Editing a nanobody against YgiN

The target was a protein from Bacillales annotated as the quinol monooxygenase YgiN. Its site was a patch where helices meet a beta strand, and the binder was a 122-residue nanobody.

Target sequence: MSKYSLLGKFTVQEGKRDTLTDILLKAAESMMNLDECQIYLVNISEVELNTVYVYEVWRDEEAHQASLTLEATQTLIKRAKPIITGMERICTLKTVGGKGV

Starting binder: QVQLVESGGGLVQPGGSLRLSCAASGFSISFLDMGWYRQAPGKQRELVARFYSDGSTDYADSVKGRFTISGDNAKNTVYLQMNSLKPEDTAVYYCNAESKYISSDGEDNDYWGQGTQVTVSS

Computed backbone of the complex, before any changes:
């Protein structure tokens, strides 16, 4: 059964990328106890100094949608919202297989 | 990037109540300023109520005291409780979402549902 994958992009206030990265890594830690989330990767760019990319793989789209309402997600949002200046879903994907999944 | 699905419209007698729901998908309503607008035939769309992402609310004068807008993060949904309905409330009600955070190249950052009909008549 294929999985639901997405790549998201956050832009952040100048000088706050490390702060956002730490917030997102705590969210990734909470995902270790959530079987519906297969992959949750926090990524930075050497070129785009005020962005963070998050790559996620979920069992299905409903699992990802439900994650938006989790208490851990709401805590993440509360901490991140003051320092983010934008966000975008770059793409959504149907993961058909591969190493790590 | 945000999709909105309204529900809860229908036919009701004057003095009755309805509860409209607007379920958001794609992003948490914590990043959205959401609201309800309505449009009667031959009239311009008018603001009914707004629920801002900081939890504050705003209402049109014509509905104050009768309508209540609220958000439920656990269901990613905004509600409009409509009490003491009058024939003048008859309209198509549209859910709207806007965000200063969500970027969309070449597109407005506001999103609309398809609307739900509310009819108040005896």
């Amino acid at each position: 059964m294929s999985k639901y994958s997405l790549l998201g992009k956050f832009t952040v206030q100048e000088g706050k990328r490390d702060t956002l990265t730490d917030i997102l890594l705590k969210a990734a830690e909470s995902m270790m106890n959530l079987d519906e989330c297969q992959i949750y990767l926090v990524n930075i760019s050497e070129v785009e100094l005020n962005t963070v990319y998050v790559y996620e793989v979920w069992r299905d789209e409903e699992a990802h949608q439900a994650s938006l309402t989790l208490e851990a997600t709401q805590t993440l949002i509360k901490r991140a919202k003051p320092i983010i200046t934008g966000m975008e879903r770059i793409c959504t994907l149907k993961t058909v297989g591969g190493k790590g999944v | 990037q945000v999709q909105l699905v309204e529900s809860g419209g229908g036919l009701v007698q004057p003095g009755g109540s309805l509860r409209l729901s607007c379920a958001a998908s794609g992003f948490s309503i914590s990043f959205l300023d959401m609201g309800w607008y309505r449009q009667a035939p031959g009239k311009q769309r008018e603001l009914v109520a707004r629920f801002y992402s900081d939890g504050s609310t705003d209402y049109a004068d014509s509905v104050k005291g009768r309508f209540t807008i609220s958000g439920d993060n656990a269901k990613n949904t905004v509600y409009l409780q409509m009490n003491s309905l009058k024939p003048e409330d008859t309209a198509v009600y549209y859910c709207n979402a806007e965000s200063k955070y969500i970027s969309s190249d070449g597109e407005d950052n506001d999103y609309w549902g398809q609307g739900t009909q509310v009819t108040v008549s005896s």

Every structure and binding effect here was a computed best guess, and nothing was measured. Numbering runs sequentially along each chain, without an antibody scheme.

On the target, the helices supplied Q65, Q74, I77 and K81, a loop supplied I84, and the strand supplied M87, E88 and R89. The binder met them mainly with its CDR1 and CDR3 loops. Each round edited the incumbent, the best design so far, beginning with the starting binder.

1. The first round tried S28L+S30G+Y101N. In CDR1, S28 had grazed the target's helices and the S30 backbone had hydrogen-bonded to target K81. In CDR3, Y101 had rested against target K81, I84 and M87, pairing backbones with M87. The variant was predicted to lose much of its affinity. It could not be placed reliably, perhaps because small, polar asparagine cannot cover the surface an aromatic ring does.

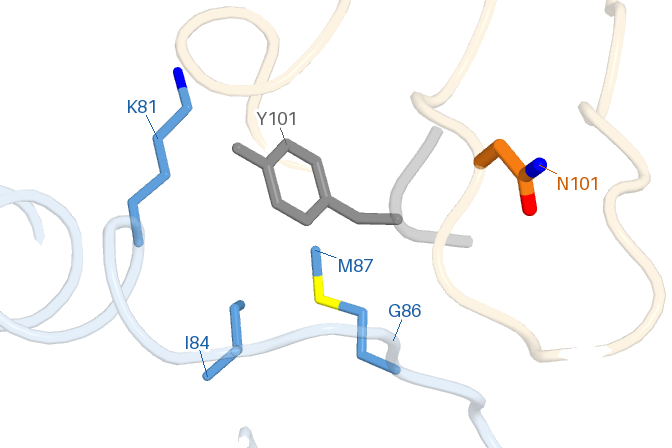
Y101N overlaid on the earlier pose near target K81, I84 and M87, with the old side chain gray, the new one orange and target residues blue. Here and below, any dashes link polar atoms that lie close in one sampled model; the discussion ignores those that don't recur across predictions.

2. Next came F27P+Y101V+S103R. F27, in CDR1, had lain against target M87 and R89, while Y101 and its CDR3 neighbour S103 had paired backbones with M87. In the model, these edits seemed to hurt binding badly. No dependable pose emerged. Removing both rings around target M87 was a plausible cause, though no edit was tested alone.

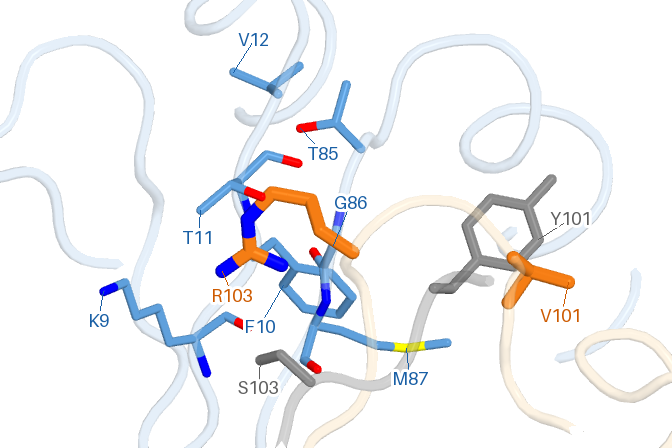
Y101V+S103R overlaid on the earlier pose near target T85, G86 and M87.

3. F27D+S53A replaced the same CDR1 ring and a CDR2 serine that had only brushed target K81. The pair was a large predicted loss for binding, and the pose became uncertain. Aspartate might have complemented target R89, but it probably made a poor neighbour for the oily M87.

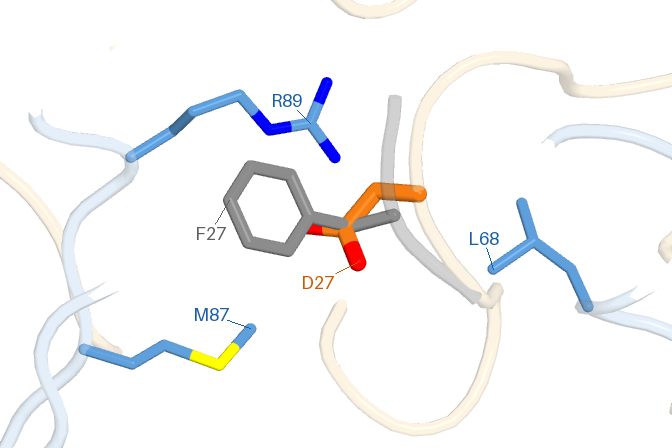
F27D beside target L68, M87 and R89.

4. F31W+S53N changed that serine again, along with a CDR1 ring nestled among target I77, K81, I84 and M87. The predicted effect on affinity was beneficial, and this became the incumbent. W31 kept the same partners, while N53 hydrogen-bonded to target K81 through both backbone and side chain. A broader ring and a longer polar reach may each have helped.

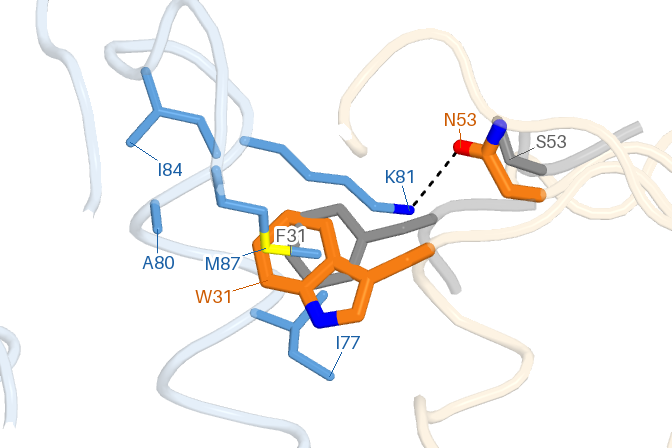
F31W+S53N with target I77, K81, I84 and M87.

5. G26P+I102W altered a CDR1 glycine whose backbone had hydrogen-bonded to target Q65 and R89, and a CDR3 residue that had skimmed M87. This binder was expected to stick less well than the incumbent. W102 and Y101 gained contact with target M87, but P26 lost the hydrogen bonds. Proline has no backbone NH and restricts the loop, which likely outweighed the added packing.

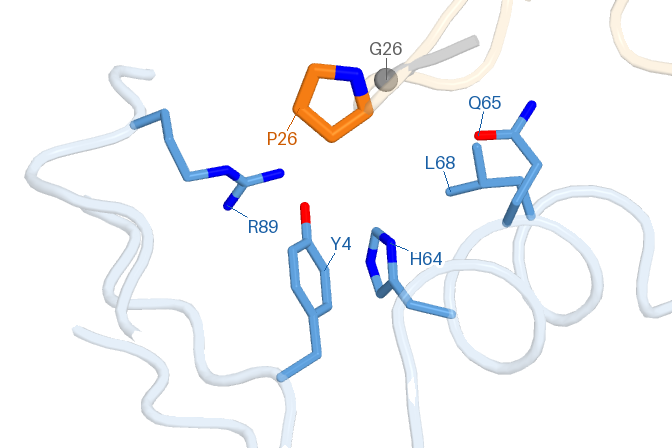
G26P near target Y4, H64, Q65, L68 and R89.

6. W31I+N53Q revisited the ring in the target's hydrophobic patch and the asparagine bonded to target K81. The variant's predicted affinity fell sharply, and no reliable placement was found. Isoleucine may have underfilled the patch, and the longer glutamine may have overshot its partner.

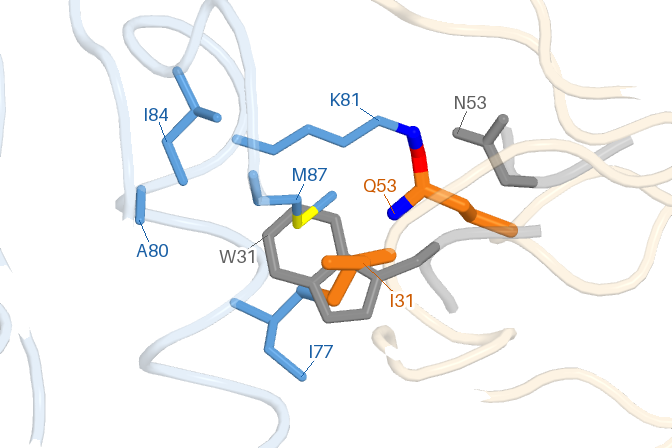
W31I+N53Q with target I77, K81, I84 and M87.

7. Y101S+S103R changed both CDR3 residues that had paired with the backbone of target M87, including the ring against K81 and I84. The computed result suggested severe harm to binding. Neither new residue held a lasting contact. Backbone pairing may therefore have depended on a side chain able to hold the loop in place.

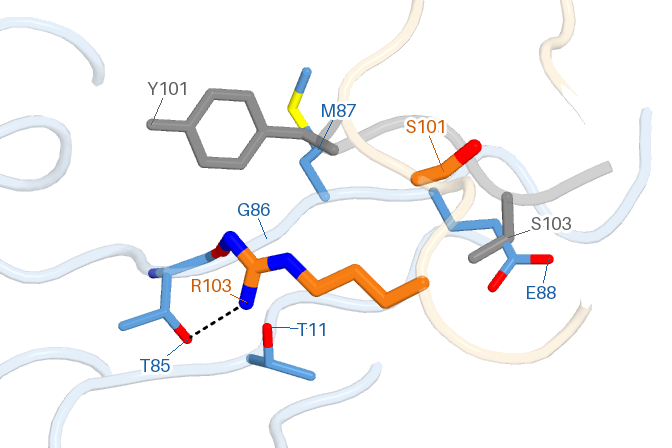
Y101S+S103R near target T85, M87 and E88, with the old binder overlaid on the new pose.

8. G26A+F27N+S28N rewrote a stretch of CDR1 that had bonded to target Q65 and R89, covered M87 and, through S28, hydrogen-bonded to Q74. It was a heavy loss for modelled binding, leaving no trustworthy pose. Losing either the glycine's flexibility or the ring's hydrophobic face could have been responsible.

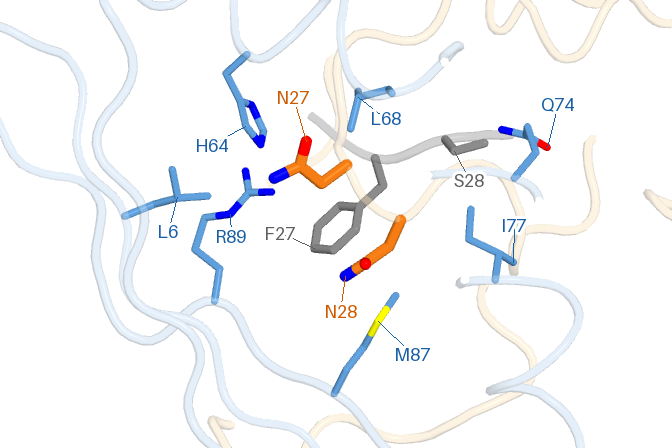
F27N+S28N overlaid on the earlier pose near target L68, Q74, M87 and R89.

9. G26A+S28T added just a methyl group to each of the residues bonded to target Q65, R89 and Q74. The expected effect on affinity was strongly detrimental. The pose was uncertain even with F27 intact, suggesting that this turn had little spare room or needed a shape that favors glycine.

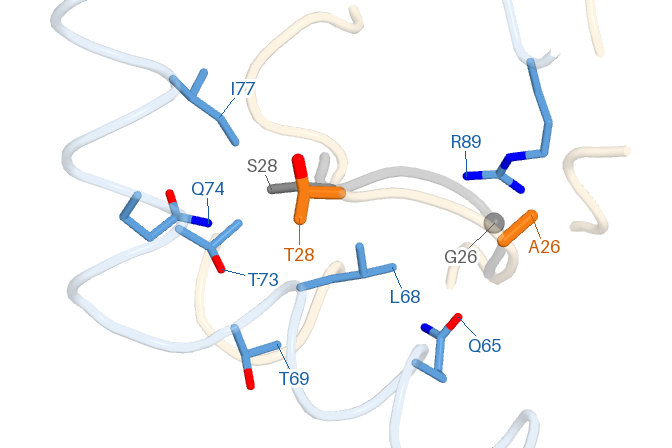
G26A+S28T overlaid on the earlier pose near target Q65, Q74 and R89.

10. S103R+D105R+D110E lay entirely in CDR3. S103 had bonded to the backbone of target M87. Neither aspartate had a persistent contact, although D105 had sat near the like-charged target E88 in the starting design. This binder was predicted to stick better than the incumbent and replaced it. R103 kept the backbone pairing, R105 formed a salt bridge with target E88, and E110 stayed clear. Charge complementarity was the likeliest explanation. Evidently S103R could be accommodated, at least with Y101 present.

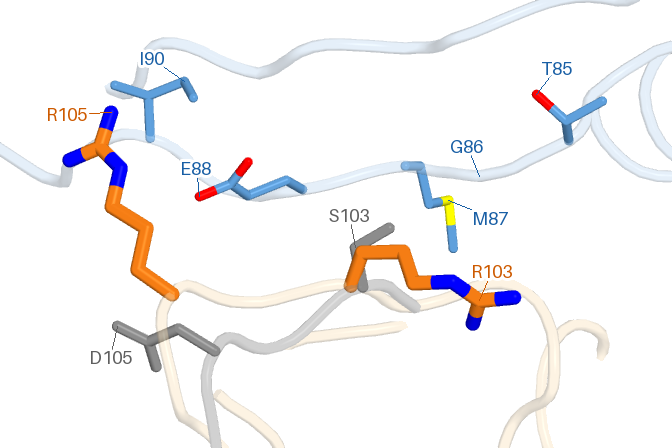
S103R+D105R beside target T85, M87 and E88.

11. W31F+Y101F+R103T changed the ring against target I77, K81 and M87, the tyrosine against K81, and the arginine paired with M87. The variant lost considerable affinity in the prediction. The edited positions kept their partners, but binder S28 and S30 lost hydrogen bonds to target Q74, and S30 left I77. A smaller ring at 31 may have reseated CDR1, though the other edits could have contributed.

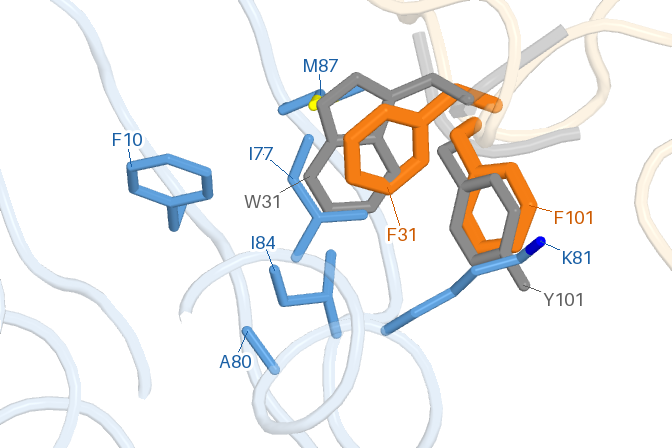
W31F+Y101F among target I77, K81, I84 and M87.

12. Y101R+I102L replaced the ring lying against target K81 and the neighbour touching M87. Modelled binding seemed to suffer greatly. R101 kept the backbone pairing but leaned on target I84 instead, L102 still met M87, and binder N53 lost its side-chain bond to K81. Placing a positive charge near that lysine may have disturbed it.

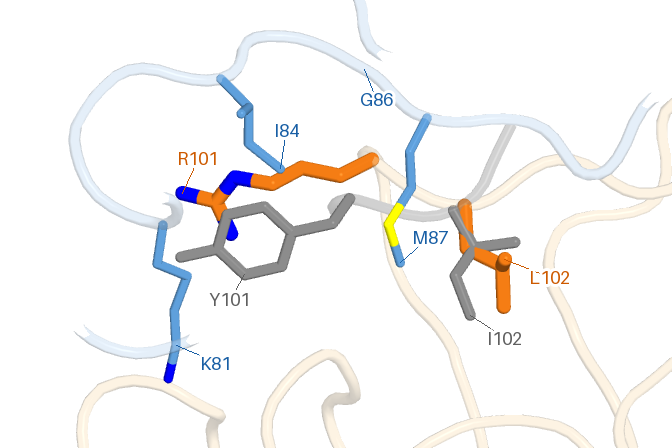
Y101R+I102L near target K81, I84 and M87.

13. S30Q+R103S changed a serine that had bonded to target Q74 and K81 and touched I77, plus the arginine paired with M87. This was a predicted loss for binding. Q30 lay against target Q74 without a hydrogen bond, and the bonds to Q74 from binder S28 and framework N73 vanished too. S103 kept its pairing, but the R105 salt bridge disappeared. Glutamine probably crowded a polar network that suited serine.

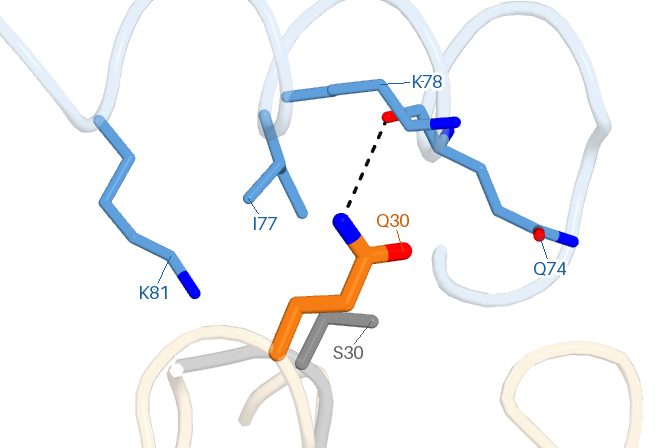
S30Q near target Q74, I77 and K81.

14. F27I+S30T put branched side chains in place of the ring against target M87 and R89 and the serine beside Q74 and I77. The computed effect on affinity was detrimental. I27 reached only M87, and T30 kept only its backbone bond to K81. Binder N73 and I102 also lost contact. Shape apparently mattered even when the chemistry stayed similar.

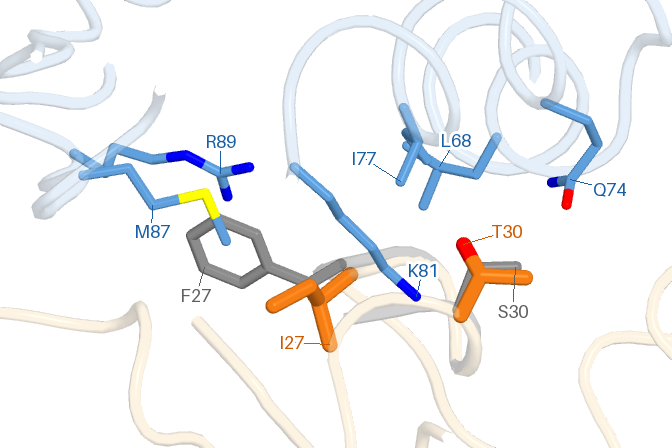
F27I+S30T with target Q74, I77, K81, M87 and R89.

15. G26Q+W31I+I102V altered the glycine bonded to target Q65 and R89, the tryptophan against I77, K81 and M87, and the isoleucine on M87. This binder was expected to stick far less well than the incumbent. Q26 kept the backbone bonds and added a side-chain bond to R89. However, I31 and S30 lost target I77, N73 lost Q74, and V102 hardly reached M87. The extra bond apparently could not repay the thinner packing.

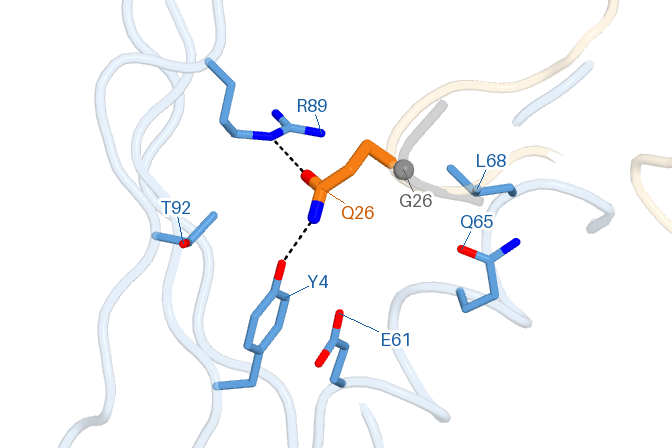
G26Q near target Q65, L68 and R89.

16. G26N+S30R enlarged that glycine and the serine contacting target Q74, I77 and K81. The variant was predicted to lose affinity. Both positions kept their partners, and binder R103 gained a bond to the backbone of target T85, but S28 and N73 lost hold of Q74. As in round 13, a long side chain at 30 may have displaced its neighbours.

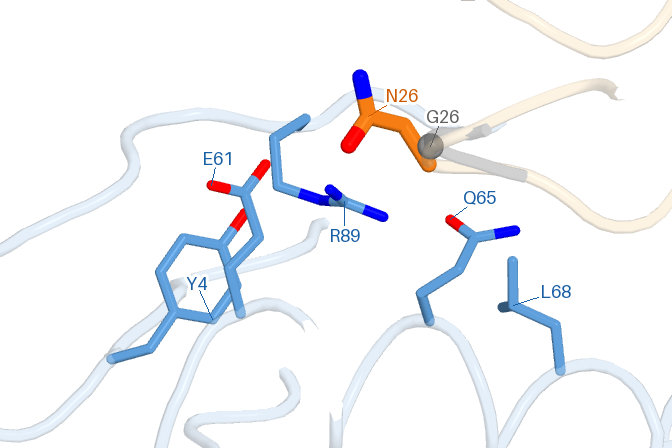
G26N near target Q65, L68 and R89.

17. G26E+I102T changed the glycine bonded to target Q65 and R89 and the isoleucine against M87. In the model, the pair seemed to hurt binding substantially. E26 formed a salt bridge with R89 but gave up the backbone bond to it. T102 scarcely touched M87, Y101 left K81, and R105 lost its bridge to target E88. The new charge pair seemingly could not offset a loosened CDR3.

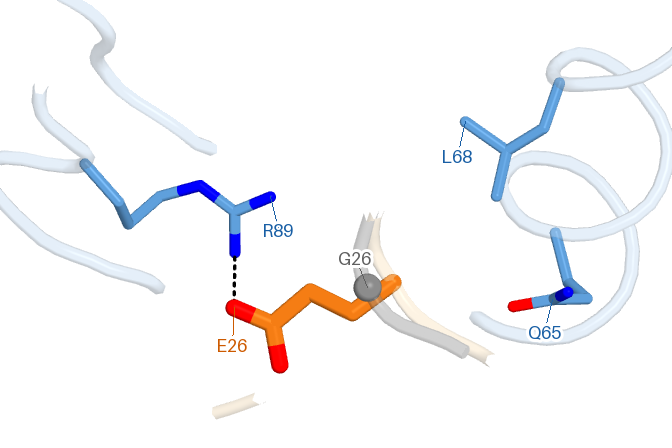
G26E beside target Q65, L68 and R89.

18. M34I+D108R changed a CDR1 residue and a CDR3 residue, neither in steady contact with the target. The pair was a predicted gain for binding and became the incumbent. Neither new side chain engaged the target. Binder R103 gained a bond to the backbone of target T85, and R105 traded its salt bridge for a backbone hydrogen bond with E88. These contacts did not clearly explain the gain, which may have come from better support of the loops.

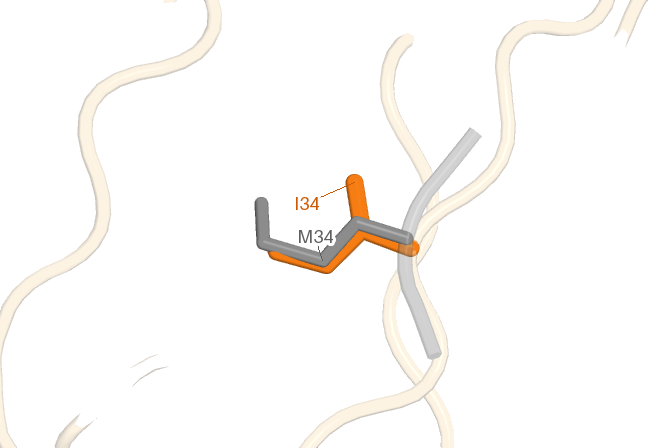
M34I, with no target residue close enough to be drawn.

19. G26S+S30K+Y101F replaced the glycine bonded to target Q65 and R89, the serine beside Q74, I77 and K81, and the tyrosine against K81, I84 and M87. The expected effect on affinity was severely detrimental, and no convincing pose remained. Lysine may have been repelled by target K81, but all these positions had featured in earlier losses, so the cause stayed open.

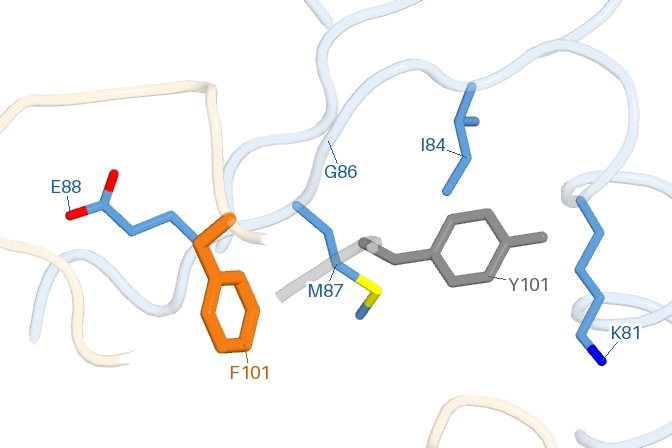
Y101F overlaid on the earlier pose near target K81, I84 and M87.

The best design came from round 18 and carried F31W+M34I+S53N+S103R+D105R+D108R+D110E. Its interface was modelled with confidence, and it was predicted to bind far better than the starting binder.

Final binder: QVQLVESGGGLVQPGGSLRLSCAASGFSISWLDIGWYRQAPGKQRELVARFYNDGSTDYADSVKGRFTISGDNAKNTVYLQMNSLKPEDTAVYYCNAESKYIRSRGERNEYWGQGTQVTVSS

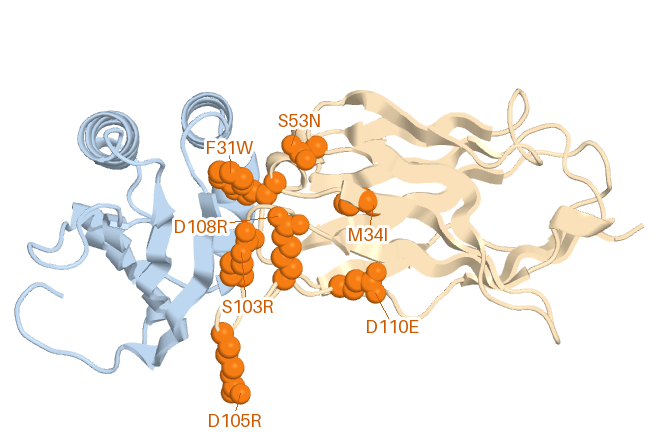
The final complex, with the target pale blue, the binder pale orange and side chains that differ from the start as orange spheres.

Edits always came in groups, so the preferences that emerged were inferences. The predictions favored aromatic cover for the target's hydrophobic patch: binder W31 and Y101 against I77, K81, I84 and M87, and F27 against M87 and R89, with I102 alongside. They favored glycine at binder position 26 for backbone bonds to target Q65 and R89, small serines at 28 and 30 joining N73 around target Q74, and asparagine at 53 for target K81.

Along the target's strand, the predictions favored backbone pairing of binder positions 101 and 103 with M87, and arginines at 103 and 105 near T85 and E88, although the salt bridge itself proved dispensable. Away from the interface, I34 and R108 were favored together. The changes to avoid, on this computed evidence, were replacing binder G26, F27 or Y101, shrinking W31 or I102, and crowding S28 or S30, even when doing so offered a new hydrogen bond or salt bridge.